# Antibody Fv substitutions against a Psychrobacter LysR family transcriptional regulator

Target sequence: MLDELIKIDIKTLRSFMAIVECQGVTAAQSRLNVTTSVISGHLTHLEDRLGMTLCHRGRAGFKLTEDGAAVYEACLSFTEAVASFQHQLHYIRQLDSVRGGHIRLCLIDQMPTLFL

Starting Fv, with heavy (HC) and light (LC) chains each numbered sequentially: VH: EVQLVESGGGLVQPGGSLRLSCAASGFTFSDTWMHWVRQAPGKGLEWVAYINLISGITSYADSVKGRFTISADTSKNTAYLQMNSLRAEDTAVYYCARSYISSGGYLIWAMDYWGQGTLVTVSS VL: DIQMTQSPSSLSASVGDRVTITCRASQSSIHYIAWYQQKPGKAPKLLIYSGTKLESGVPSRFSGSRSGTDFTLTISSLQPEDFATYYCQQGFVQQPWTFGQGTKVEIK

The predicted pose of the binder on its target:
């Protein structure tokens, strides 16, 4: 399971979720403070890895495909699972802090802002 | 503490106009979606419009398209509903509500905080 | 537009009863259902989001479930404060948000 998760580039998921929630690349680019080529590259990479078209740009602007909606739902489930995991790690850090422990759990600090 | 306070309701004649305001506090206004939802006397809830404050994109119910305009002023933390060409069927309590990122860091696609509502009566 | 059909439109129940309210979506692509409680003269209160997730501060006797296009709100043991009107709602990008017609839960 973790080996399969390692193959997923979390930055591409973050970019895709931002595009959906901002309803477009321009606002997502601004919110994430990245270039258009970075956002477009992330979307292309994710689509290539999944073998799916997730969204289109047209005259009416951003449009999510049925596959895009399903993938976004999976991203929400993943974010929820990550939040639960971070909560458990945060509790462990608090326990160590109370007893004067110095263990830092880097995983909490490394999670993307979009998933936090 | 999250607060949403609607104002601007009142009595207006058919064909008239009215502007509602929703003053927001206790959260980062520009990172949310703001909604207007109305409820006619003795009736159910009807979604009216949203504004995605992250992007400025708006959406409207078919019943109000072309007559109502949702907007916001992020410097005042206030959303607005401009209502034109009012009809008797627009008589309702108008609520503002937000959609916000949950404590887990994801958008919940629901309205977690609501104002108290403001009454609009369209009557000749 | 996506239509949300609630059933029943009203029901009578006693304290301690298990209450079930169903909301049917007109399209199979609906994934984000919320449930609200509304008492007379008050704004709606969010209970359940994403079909099954309990909002913070909501009692655990409330639960949501899904089977295809049918979404269910269950109150496992009705309390005096639960007599209210309940609404389902769907919302996402690219389509208007819509509510069900409501279900009034009355004391028997």

All structures and binding outcomes here were predicted by a model, and none was measured experimentally.

## HC I57L, HC L107N and LC F92V

In the starting design, HC I57 lay against target Q23, HC L107 against target E21, and LC F92 against target V20, L64 and Y72. With all three replaced, predicted affinity decreased sharply. The model could not place the mutant reliably, so its contacts were unknown. Valine may have underfilled the largely nonpolar site of LC F92, but no substitution could be blamed individually.

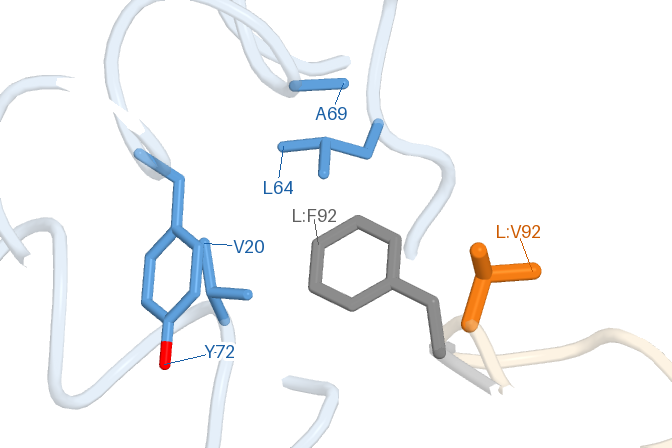
LC F92V overlaid on the parent's pose near target V20, L64, A69 and Y72, with the old side chain gray, the new one orange and target residues blue. Dashes in these pictures mark polar contacts in a single prediction; the text follows the consensus of the predictions, so the two can differ.

## HC I54Y

HC I54, in CDR-H2, rested on target C22 and R31. The tyrosine mutant came out ahead in the prediction and became the parent. The ring kept both partners, and HC N52 gained a hydrogen bond to the target C22 backbone. A broad aromatic face probably suited the long arginine side chain and helped seat the loop.

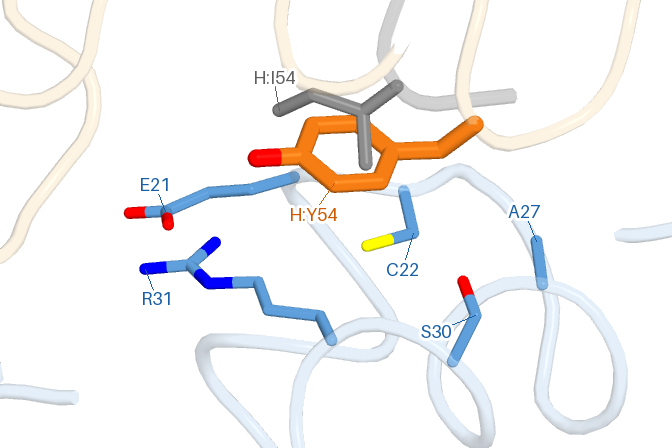
HC I54Y with target E21, C22, A27, S30 and R31.

## HC D31S, HC Y100R and HC G104M

Neither HC D31 nor HC Y100 had a lasting contact with the target, while HC G104, in CDR-H3, only grazed target T79. This mutant outperformed the parent in silico, and all three substitutions were carried forward. HC S31 and HC R100 made no persistent contact either, but HC M104 reached target E80 and A83. The added packing along that helix was a plausible cause, although indirect effects of the other substitutions could not be excluded.

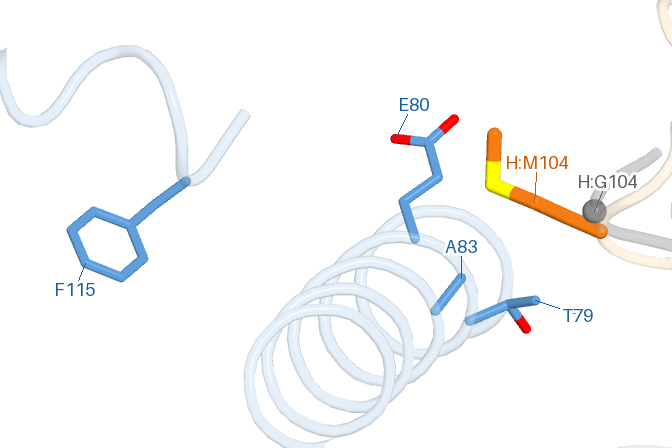
HC G104M with target T79, E80, A83 and F115.

## HC Y50F, HC S55G and HC I101V

HC Y50 was hydrogen-bonded to target Q23 and HC S55 to the target C22 backbone, while HC I101 brushed target E21 and R31. By the model, the mutant was much less likely to bind, and it was dropped. Both hydrogen bonds disappeared, and HC V101 had no stable contact. LC Q94 gained a bond to the target F62 backbone, but packing against target E80 and L64 diminished. Removing the CDR-H2 hydroxyls probably loosened the hold around target Q23, though neither was tested alone.

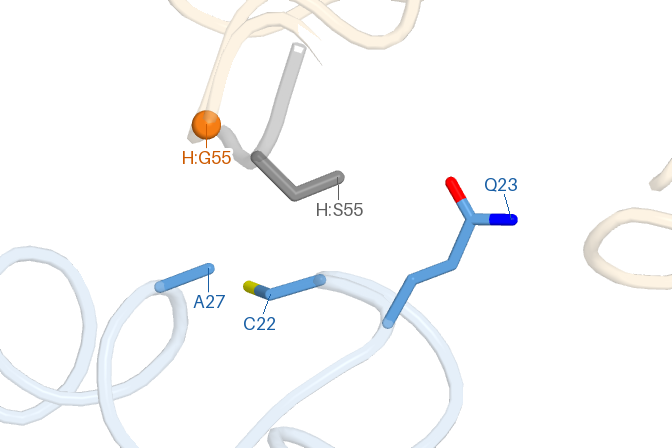
HC S55G with target C22, Q23 and A27.

## HC N52V, HC G105R and LC F92M

HC N52 formed hydrogen bonds with target Q23 and the backbone of target E21 and C22. The HC G105 backbone bonded to target R14 and R31, and LC F92 still lay against target V20, L64 and Y72. The mutant fell far behind in the prediction, and the parent stayed. No dependable binding mode emerged. Each change had a possible cost: valine lacked the bonding amide, arginine brought positive charge toward target arginines, and methionine gave up a rigid ring.

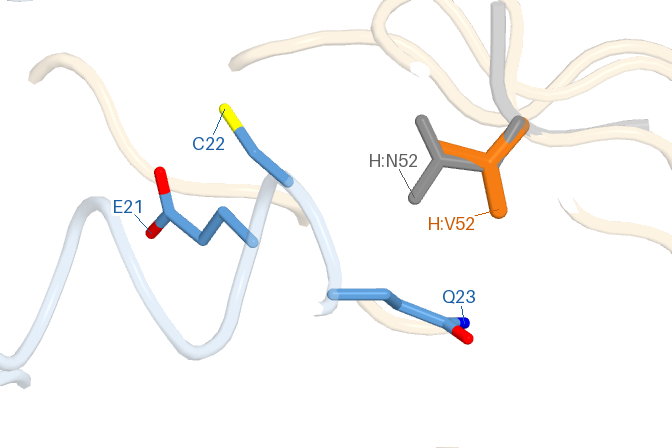
HC N52V with target E21, C22 and Q23.

## LC Y32F

LC Y32, in CDR-L1, sat against target Y72 and L76. Predicted affinity was essentially unchanged with phenylalanine, so the parent was retained. The ring kept those contacts and added target E73, while LC F92 reached target A69. The hydroxyl appeared dispensable.

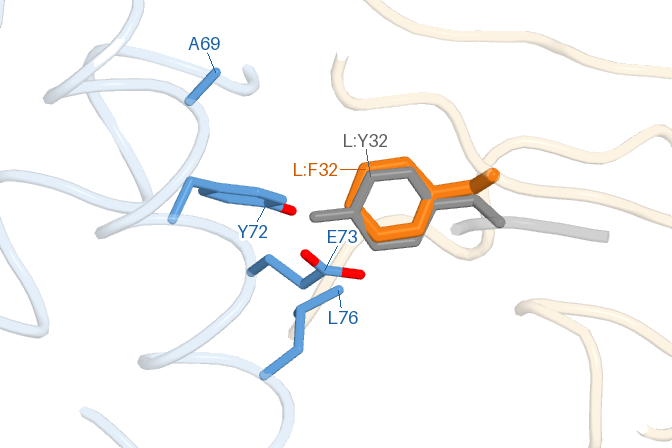
LC Y32F with target A69, Y72, E73 and L76.

## HC I101L

HC I101 made only glancing contact with target E21 and R31. The leucine mutant was level with the parent by the score and was not kept. Leucine settled against target R31, but HC M104 lost contact with target E80, so the changes may have offset each other.

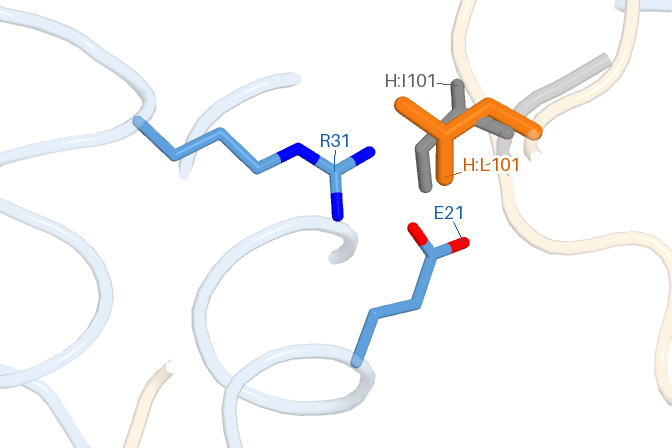
HC I101L with target E21 and R31.

## HC Y54R

The HC Y54 ring lay across target C22 and R31. Arginine underperformed badly in silico and was discarded. It touched the same residues but placed a positive charge beside target R31. HC W33 and HC N52 lost hydrogen bonds to the backbone of target E21 and C22, respectively, and HC Y106 lost packing against target E80. Charge repulsion probably unsettled the surrounding interface.

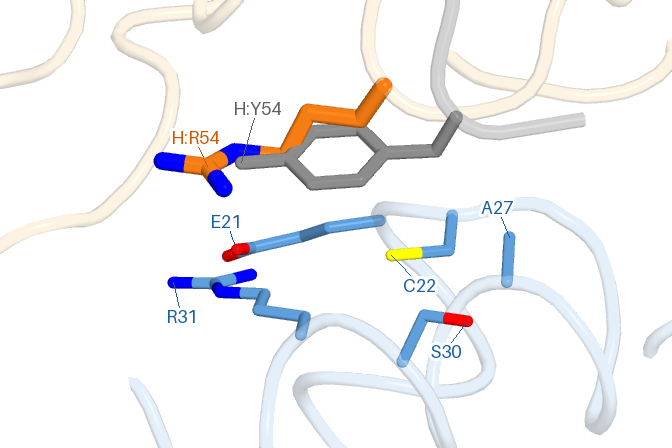
HC Y54R with target E21, C22, A27, S30 and R31.

## HC S99N and LC Y32F

HC S99, in CDR-H3, had no regular target contact, and LC Y32 leaned on target Y72 and L76. The mutant was superior by the score and became the parent. HC N99 made no lasting contact either, and LC F32 again added target E73. HC Y106 shifted from target L76 and E80 toward M17 and E21, the HC L107 backbone gained a hydrogen bond to target Y72, and HC M104 lost target E80. Since LC Y32F alone had been neutral, the asparagine probably helped by reshaping CDR-H3, perhaps in concert with the phenylalanine.

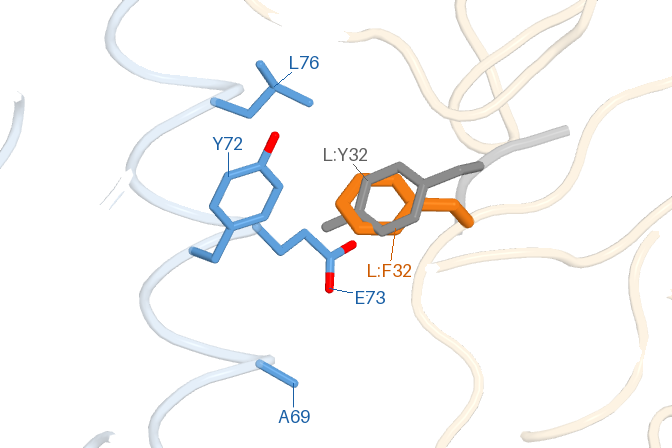
LC Y32F with target A69, Y72, E73 and L76.

## HC Y106N

HC Y106 now contacted target M17, E21 and T79. The asparagine mutant was about as likely to bind, by the model, and the parent stood. Asparagine touched target M17, E21 and L76 and hydrogen-bonded to E21, which may have compensated for the missing ring.

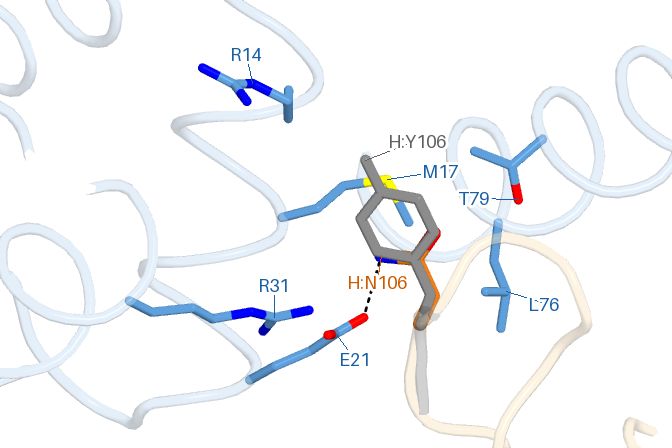
HC Y106N with target R14, M17, E21, R31, L76 and T79.

## HC Y54G, HC L107P and LC F32W

HC Y54 covered target C22 and R31 and hydrogen-bonded to the latter. HC L107 touched target E21 and bonded through its backbone to target E21 and Y72, while LC F32 met target Y72, E73 and L76. Predicted affinity decreased steeply, and the mutant was set aside.

Glycine lost the tyrosine's contacts, and proline, which has no backbone NH, kept only the packing against target E21. Tryptophan retained the phenylalanine's partners. HC Y106 returned toward target L76 and E80, and HC W33 and HC N52 lost bonds to the target E21 and C22 backbone. The HC substitutions were the likelier causes, though none was isolated.

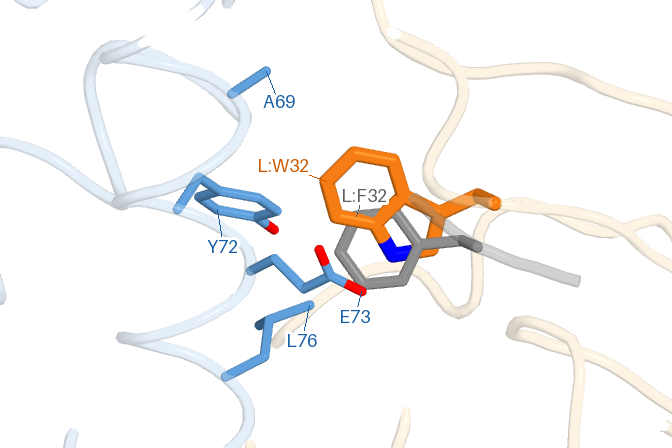
LC F32W with target A69, Y72, E73 and L76.

## LC Y49K

The framework residue LC Y49 only skimmed target E80. The lysine mutant tied with the parent in the prediction and was not adopted. Despite its complementary charge, lysine formed no stable contact, perhaps because LC K53 already paired with that glutamate.

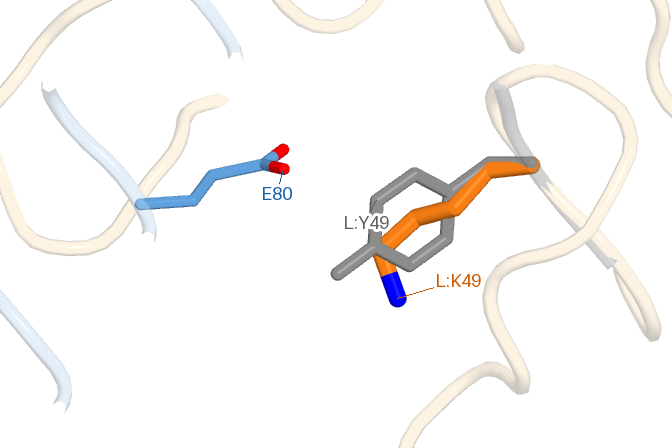
LC Y49K with target E80.

## LC S29H and LC K53R

LC S29 lightly touched target E66, and LC K53 lay against target E80 in a salt bridge. In silico, the mutant performed much like the parent, which remained. Histidine made fuller contact with target E66, whereas arginine stayed against target E80 without the salt bridge. These effects may have cancelled, or both may have been minor.

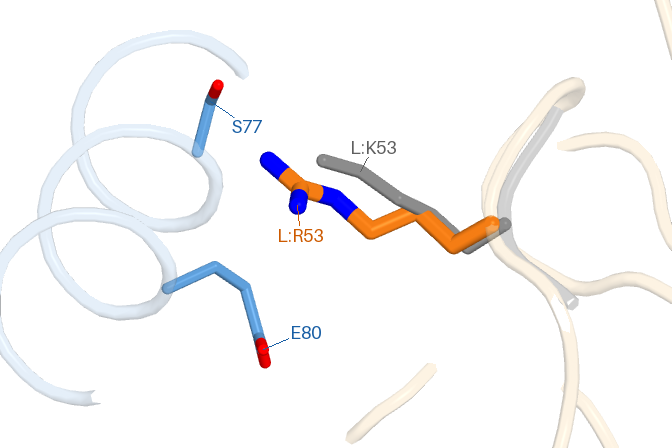
LC K53R with target S77 and E80.

## LC Y49A

LC Y49 still had just its marginal contact with target E80. Alanine left predicted affinity about the same and was not carried forward. It had no persistent target contact, which suggested, as lysine had, that this position contributed little.

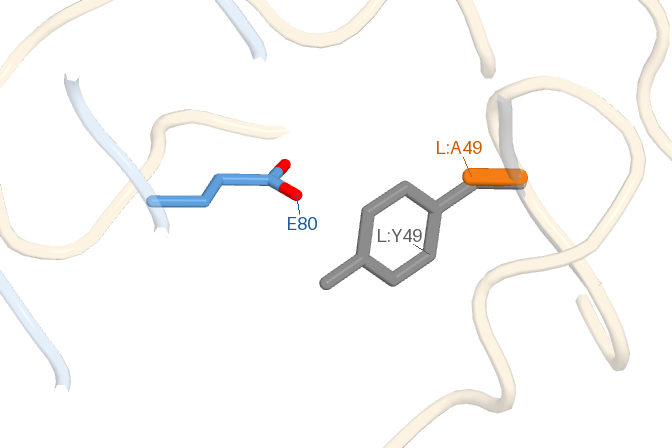
LC Y49A with target E80.

## The final design and what the predictions favored

The best design combined HC D31S, I54Y, S99N, Y100R and G104M with LC Y32F. It came out far ahead of the start in the prediction, with a confidently modelled interface.

Final sequence: VH: EVQLVESGGGLVQPGGSLRLSCAASGFTFSSTWMHWVRQAPGKGLEWVAYINLYSGITSYADSVKGRFTISADTSKNTAYLQMNSLRAEDTAVYYCARNRISSMGYLIWAMDYWGQGTLVTVSS VL: DIQMTQSPSSLSASVGDRVTITCRASQSSIHFIAWYQQKPGKAPKLLIYSGTKLESGVPSRFSGSRSGTDFTLTISSLQPEDFATYYCQQGFVQQPWTFGQGTKVEIK

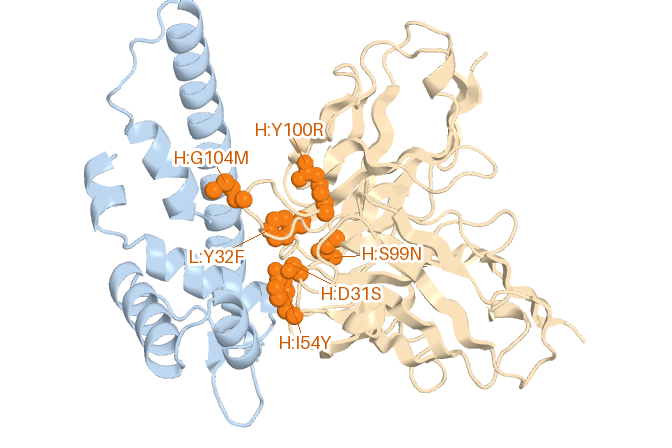
The final complex, with the target pale blue, the binder pale orange and side chains that differ from the start as orange spheres.

The predictions favored hydrogen-bonding side chains around target E21, C22 and Q23, supplied by HC W33, Y50, N52 and S55, and an uncharged aromatic at HC 54 against target R31. They also favored designs that kept HC G105 and L107, whose backbones bonded to target R31 and to target E21 and Y72, respectively.

Rings covered the patch around target V20, L64, Y72 and L76 through LC F92, LC F32 and HC W109. At the edges, HC M104 lay along target T79 and A83, LC H31 bonded to target E73, and LC Q94 bonded to the target L64 backbone. HC N99 appeared to help indirectly, while HC 101, HC 106, LC 29, LC 49 and LC 53 tolerated some variation.

The clearest thing to avoid was positive charge at HC 54, beside target R31. On the weaker evidence of combined substitutions, the predictions also disfavored stripping CDR-H2 of its polar groups or ring, putting arginine at HC 105, replacing HC L107 with proline or asparagine, and removing the ring at LC 92.